Side-chain edits in a minibinder for a putative pre-16S rRNA nuclease

The target was a putative pre-16S rRNA nuclease from Immundisolibacter.

Target sequence: MSGLVLGFDYGHKRIGVATGQALTGTATPLATLPNPQAAGWADVDALLDHWRPTQLVVGLPLAADGTDTPVSLAARQFAAALGKRTGTPVALIDERLSSHEAEARLLADGRRHEAVRRERDAMAAAIIVETWLAEQH

Starting binder sequence: QSSPMTESMRRELKAEALRALRYLEERGDSDDNLQFVRAVIRYVDKPESEEDLREVFQIFVNFWEDLLSQ

Computed backbone of the complex, before any changes:
């Protein structure tokens, strides 16, 4: 249980989800879920109940100059809702800080699924988690 | 250059977000809620378009209604 991370790639329609392990610094794509603002929280709550993470991570799709966009503000709202629902720490990751090595590895692993949008969202979440894990040490 | 309607909407959102910030600070609300409202305040100074500003306004309203409906 210690060191288990769940990360989220927030989108208007879908949210990608990944798990991460603090000890190994690696992440694994887990799922793509409908956005709870539109579909309710049942699917997200089920993942939280199952995995019981000790840390949550949400990607921020900021503009190139580091300023917020409507999507990044919605991601901030989602992160706040996650923190309120779980009592678990939530970190925000500037998506412009993606780990180059993590991205390359995860894209290679997921190349068979590159045409499937749902797999791409979960892979993006894994990249976000590995980016956060890399910054911890 | 923005229209008079866009500028009116921008001012209204900023005023509402500033009121929300004071409310959250006075009750000692969570850092996540404070950070969100501060981000909205920063955003409204330079929205990309009227359409984007409307979207952010709706995001803020949803946040505020959800917070108050406890």
């Amino acid at each position: 249980m210690s060191g288990l991370v769940l990360g989220f790639d927030y989108g208007h329609k879908r949210i990608g989800v990944a798990t991460g392990q603090a000890l190994t610094g690696t992440a694994t794509p887990l799922a793509t879920l409908p956005n709870p603002q539109a579909a309710g929280w049942a699917d997200v709550d089920a993942l939280l109940d199952h995995w019981r993470p000790t840390q949550l991570v949400v990607g921020l799709p900021l503009a190139a100059d580091g300023t917020d966009t409507p999507v990044s503000l919605a991601a901030r709202q989602f992160a706040a809702a996650l923190g309120k629902r779980t009592g678990t720490p939530v970190a925000l990751i500037d998506e412009r800080l993606s780990s180059h090595e993590a991205e390359a590895r995860l894209l290679a692993d997921g190349r068979r699924h590159e045409a499937v949008r749902r797999e791409r969202d979960a892979m993006a979440a894994a990249i976000i988690v590995e980016t956060w894990l890399a910054e911890q040490h | 250059q923005s229209s008079p309607m866009t500028e009116s909407m921008r001012r209204e959102l900023k005023a509402e977000a500033l009121r929300a910030l004071r409310y959250l600070e006075e009750r000692g609300d969570s850092d996540d809620n404070l950070q969100f409202v501060r981000a909205v305040i920063r955003y409204v100074d330079k929205p990309e378009s009227e359409e984007d500003l409307r979207e952010v306004f709706q995001i803020f309203v949803n946040f505020w209604e959800d917070l108050l409906s406890q």

Every structure and every statement about binding here came from computation, and none from measurement.

The first candidate carried P4E, and its binding was expected to stay level with that of the reference, at this point the starting design. Position 4 lay in the binder's first helix, where neither proline nor glutamate made lasting contact with the target. The edit was not kept.

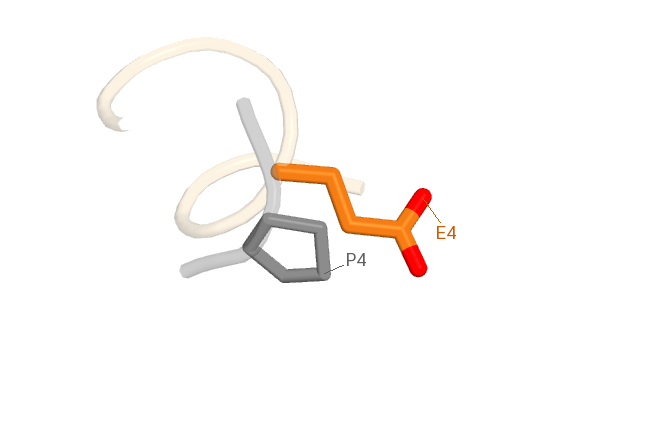
The site of P4E, with no target residue near enough to draw; close-ups show the old side chain in gray, the new one in orange and target residues in blue. In every panel, a dashed line is a polar contact in that particular model; some don't hold up in repeat predictions, and the text doesn't count them.

Swapping in A39V left a much weaker predicted binder. In the reference, Ala39 of the second helix rested against the target's Arg76, whereas the valine variant could not be placed reliably on the target. Valine branches right next to the backbone and suits a helix less well than alanine, so crowding or helix strain may have been responsible. Alanine stayed.

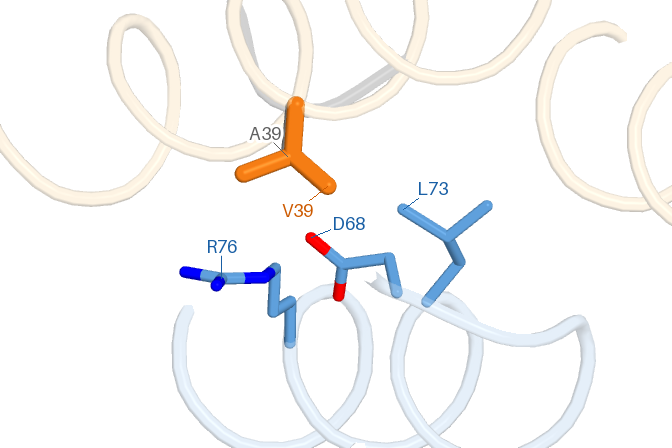
A39V laid onto the reference pose, with target residues Asp68, Leu73 and Arg76.

In silico, E55D made no appreciable difference to affinity. Glu55, in the third helix, lay against the target's Pro70, and aspartate, one carbon shorter, only grazed it. Elsewhere, the binder's Gln70 came to rest on the target's Lys84. Close contact from position 55 seemed dispensable, but the reference was left as it was.

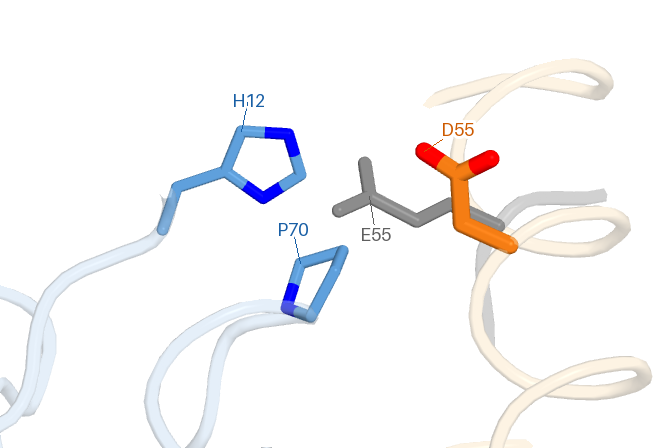
E55D, with target residues His12 and Pro70.

Predicted affinity after F36Q was sharply reduced. The ring of Phe36, in the binder's second helix, had covered the target's Arg76 and Gln77; with glutamine, no dependable complex emerged. Although arginine and glutamine have polar tips, their carbon stems offer a surface for an aromatic ring, and a flexible amide probably could not replace that fit. Phenylalanine was retained.

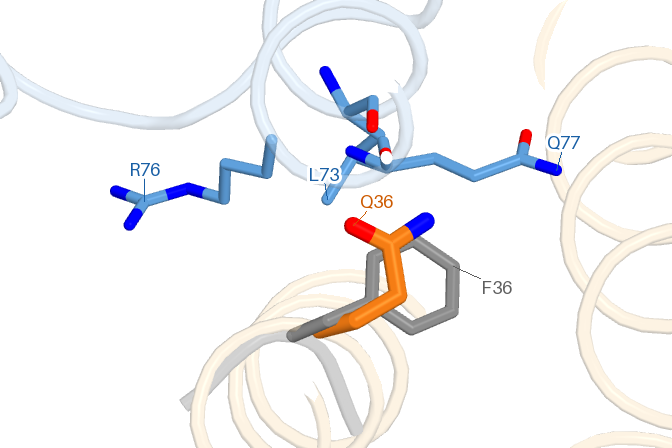
F36Q laid onto the reference pose, with target residues Leu73, Arg76 and Gln77.

Next came V56S, for which modelled binding worsened greatly. Val56 in the third helix had touched both Pro70 and Leu73 of the target, and the serine variant had no trustworthy docking arrangement. Both target residues are nonpolar, so a smaller side chain bearing a hydroxyl would presumably leave them poorly covered. The edit was dropped.

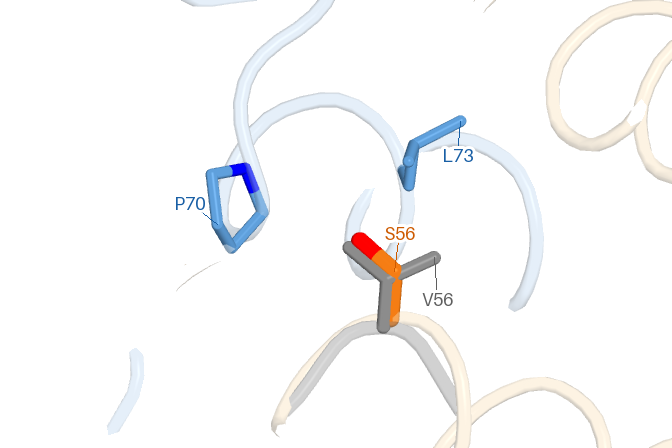
V56S laid onto the reference pose, with target residues Pro70 and Leu73.

Set against the reference, the Q35M variant was predicted to bind about equally well. Gln35 in the second helix had brushed the target's Leu92, and methionine brushed Arg76 instead, while the binder's Gln70 gained contact with the target's Lys84. Trading one marginal contact for another apparently mattered little, and the edit was not adopted.

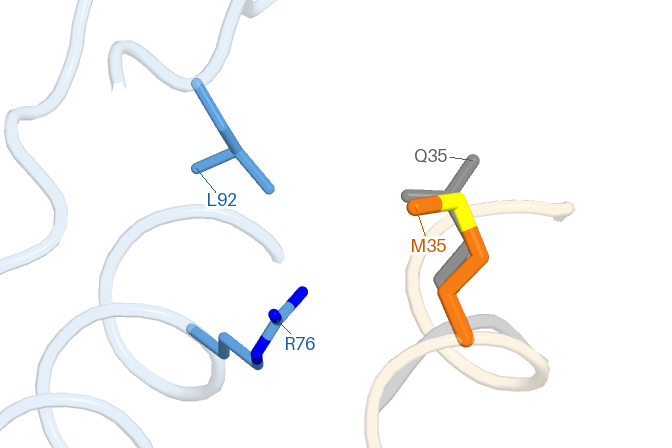
Q35M, with target residues Arg76 and Leu92.

With A39L, binding was expected to decrease relative to the reference. The snug contact between the binder's Ala39 and the target's Arg76 gave way to an uncertain placement of the whole binder. Leucine is comfortable in helices, which suggested a shortage of room here. Yet it cost less than the smaller valine, so bulk could not be the whole explanation. Ala39 remained.

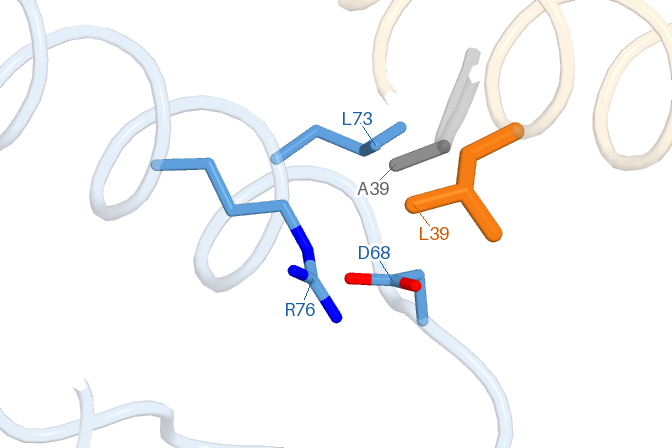
A39L, with target residues Asp68, Leu73 and Arg76.

Introducing R42I gave a weaker predicted binder. Arg42, in the second helix, sat close to the target's Arg76, so removing its positive charge might have relieved repulsion. The isoleucine variant, however, yielded no reliable pose from which to read contacts. A branched, greasy side chain may have been ill suited to these charged surroundings, and arginine was kept.

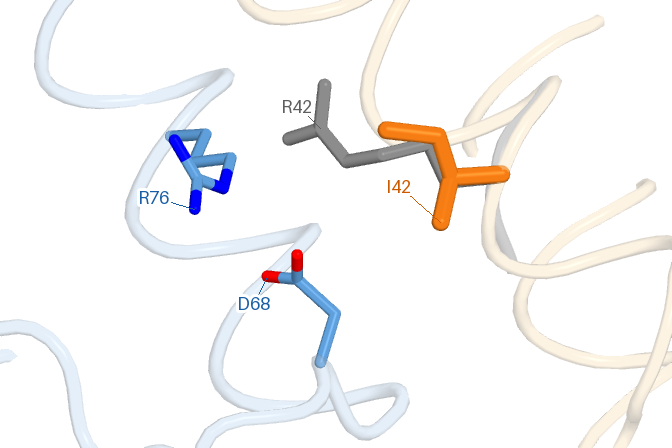
R42I laid onto the reference pose, with target residues Asp68 and Arg76.

By computation, Y43N lowered affinity by a wide margin. Tyr43 of the second helix had leaned on the target's Asp68 and Leu73, and with asparagine the binder's position became doubtful. Tyrosine offers a broad ring and a hydroxyl at long reach, neither of which a short amide can reproduce. The edit was discarded.

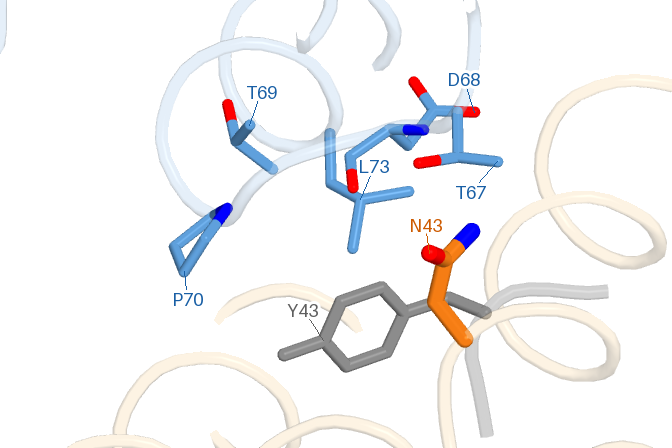
Y43N, with the target's Asp68, Pro70, Leu73 and neighboring threonines.

Expected affinity after Y43F was also far lower. This edit preserved the ring that had met the target's Asp68 and Leu73, removing only the hydroxyl, and still no convincing complex formed in the model. Taken with Y43N, it suggested that the site needed both the reach and the polar tip of tyrosine. No hydrogen bond from that hydroxyl had been identified, however, so its role remained uncertain. Tyr43 stayed.

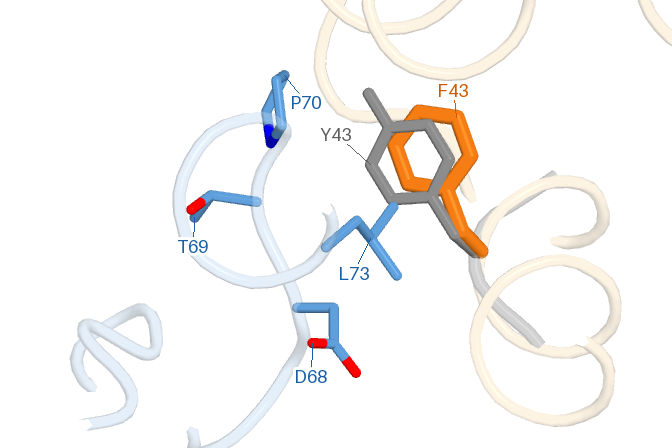
Y43F laid onto the reference pose, with target residues Asp68, Thr69, Pro70 and Leu73.

The following candidate carried V61R, and its predicted binding improved. Position 61 was in the third helix, and neither valine nor arginine engaged the target consistently, so the contacts did not explain the gain. Arginine generally favors helices more than valine does, making an effect on the binder's own fold one possibility. This candidate became the reference.

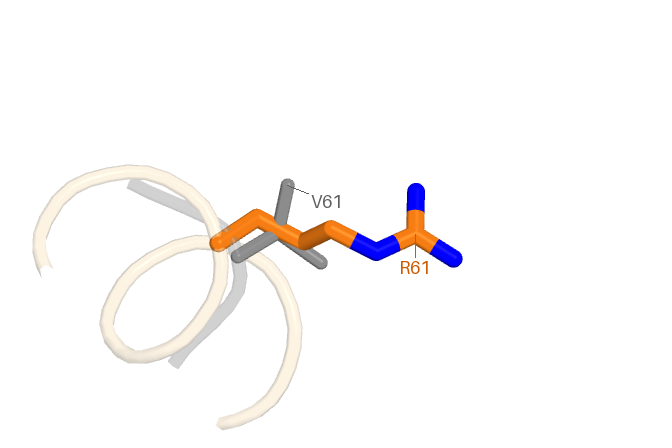
V61R, with no target residue near enough to draw.

Compared with that reference, a variant combining L34I, Q35D and K46R was computed to bind more tightly. Positions 34, in the second helix, and 46, in the loop after it, had no persistent target contact before or after. At position 35, aspartate lost glutamine's faint touch on the target's Leu92. These contacts offered no explanation, and no single edit could be given the credit. All three were carried forward, alongside V61R, in the new reference.

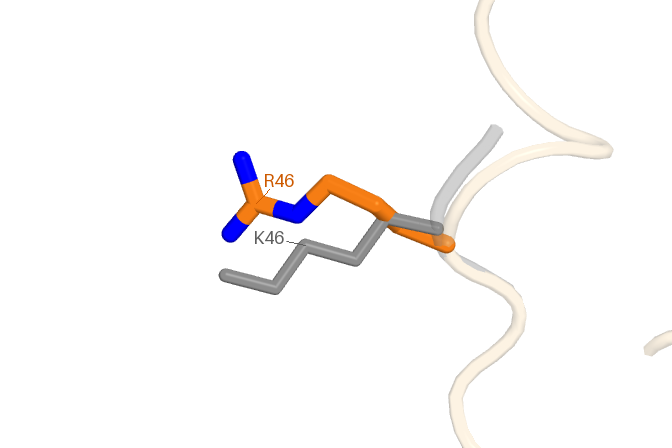
K46R, with no target residue near enough to draw.

Once D52V was introduced, binding was expected to fall. Asp52 in the third helix had sat against the target's Pro70, which valine hardly reached. The binder gained contacts from Tyr43 to Pro70 and from Ile59 to Leu73, and the target's Lys84 exchanged a hydrogen bond with the binder's Gln70 for one with the backbone of its Asp66. The interface seemed to have shifted, and a greasier residue beside proline had not produced a closer fit. Aspartate was retained.

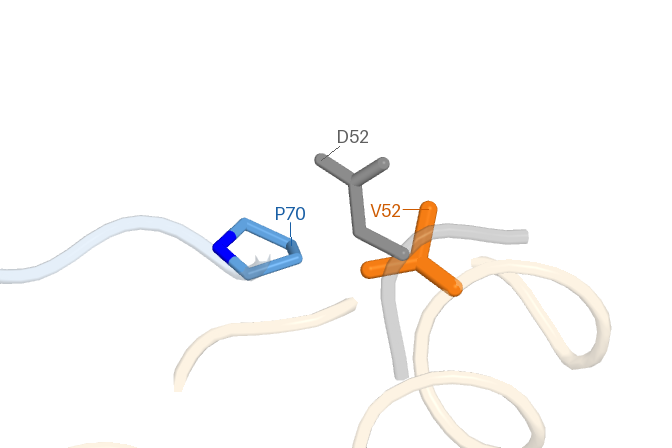
D52V, with target residue Pro70.

Substituting I59L left an about equally good predicted binder. Ile59 in the third helix contacted the target's Ala74 in the reference, while leucine reached both Ala74 and Leu73. These isomers are similar in size and hydrophobicity, and either appeared adequate for this nonpolar patch. The added contact brought no clear benefit, so isoleucine stayed.

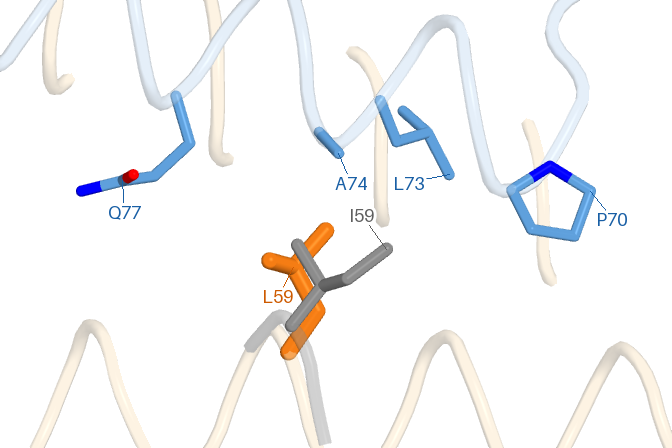
I59L, with target residues Pro70, Leu73, Ala74 and Gln77.

In the calculations, A39S lowered affinity steeply. Serine preserved alanine's contact with the target's Arg76 and even added a hydrogen bond to it, but a salt bridge that the reference had between the binder's Arg42 and the target's Asp68 disappeared. The new bond may not have repaid the cost of taking a hydroxyl away from water. Since valine and leucine had also fared worse, position 39 seemed to need a residue at once small, nonpolar and favorable to helices. The edit was rejected.

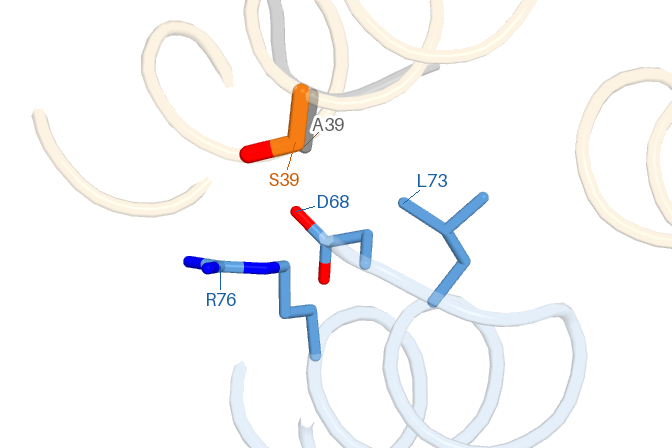
A39S, with target residues Asp68, Leu73 and Arg76.

Predicted affinity after D32I was greatly improved. Asp32, in the second helix, had contacted only the target's Ala80, whereas isoleucine nestled against Ala79, Ala80 and Val90, the last on a strand. Replacing a charge with a hydrocarbon plausibly suited this wholly nonpolar cluster.

Other contacts moved as well. The binder's Tyr43 gained the target's Pro70, Ile59 gained Gln77, and Phe63 shifted from Gln77 to Ala80, while the hydrogen bond from the binder's Gln70 to Lys84 was lost. This candidate became the reference.

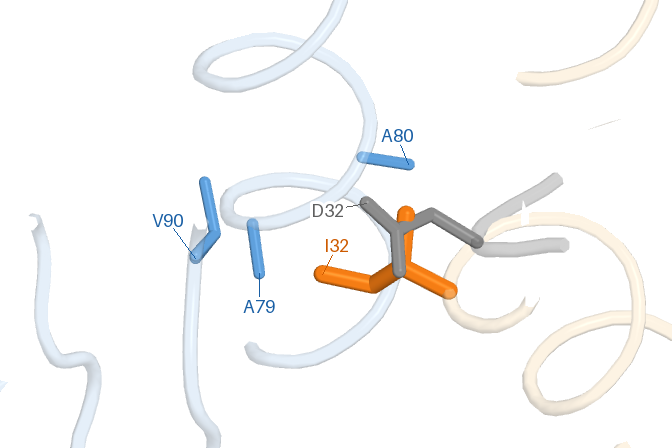
D32I, with target residues Ala79, Ala80 and Val90.

For R42A, modelled binding held about steady. The binder's Arg42 had formed a salt bridge with the target's Asp68 while lying near the like-charged Arg76, and alanine made no sustained contact. Attraction and repulsion may have roughly cancelled. This cast doubt on the lost salt bridge as the explanation for A39S. It also suggested that R42I had suffered from isoleucine itself, although that edit was made in an earlier reference. Arg42 was left in place.

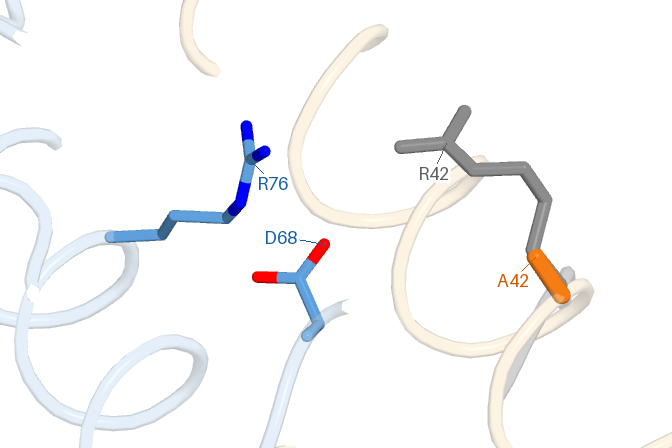
R42A, with target residues Asp68 and Arg76.

The best design overall was therefore the candidate that introduced D32I, which also carried L34I, Q35D, K46R and V61R. It was predicted to bind far better than the starting design, and its interface was modelled with confidence.

Final binder sequence: QSSPMTESMRRELKAEALRALRYLEERGDSDINIDFVRAVIRYVDRPESEEDLREVFQIFRNFWEDLLSQ

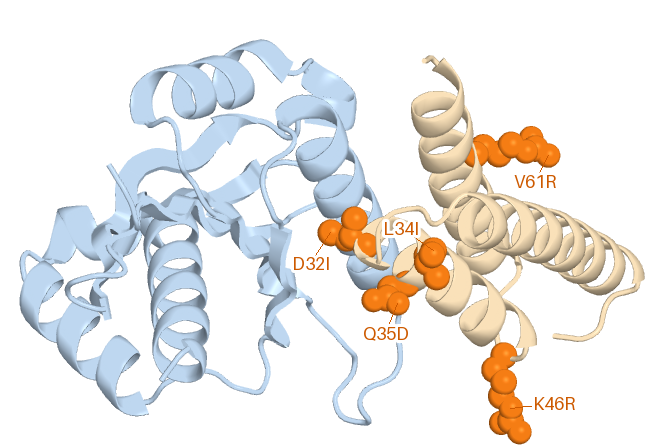
The whole final complex, with the target in pale blue, the binder in pale orange and the side chains that differ from the start as orange spheres.

Taken together, the predictions favored a binder whose second and third helices covered the target's helical surface from Pro70 to Lys84. On the second helix, they favored hydrophobic isoleucine at position 32 for the target's Ala79, Ala80 and Val90, an aromatic ring at 36 over Arg76 and Gln77, alanine at 39 against Arg76, and tyrosine, hydroxyl included, at 43 beside Pro70 and Leu73.

On the third helix, they favored nonpolar valine at 56 against the target's Pro70 and Leu73, aspartate over valine at 52, and either isoleucine or leucine at 59 near Ala74. The binder's Phe63 covered Ala80, and its Ser69 and the backbone of its Asp66 hydrogen-bonded to Lys84, although no edit tested these three positions. Positions 4, 35 and 55 tolerated the replacements tried, and 42 accepted alanine. Arg61 and the combined edits at 34, 35 and 46 were favored for reasons the contacts did not reveal.

The predictions argued against trading the binder's residues at 36, 43 or 56 for smaller polar ones, removing the hydroxyl at 43, making 39 larger or more polar, and placing isoleucine at 42. An extra contact or hydrogen bond was no guarantee of progress, and the clearest predicted gain came where a hydrophobic side chain replaced a charge facing a nonpolar patch of the target.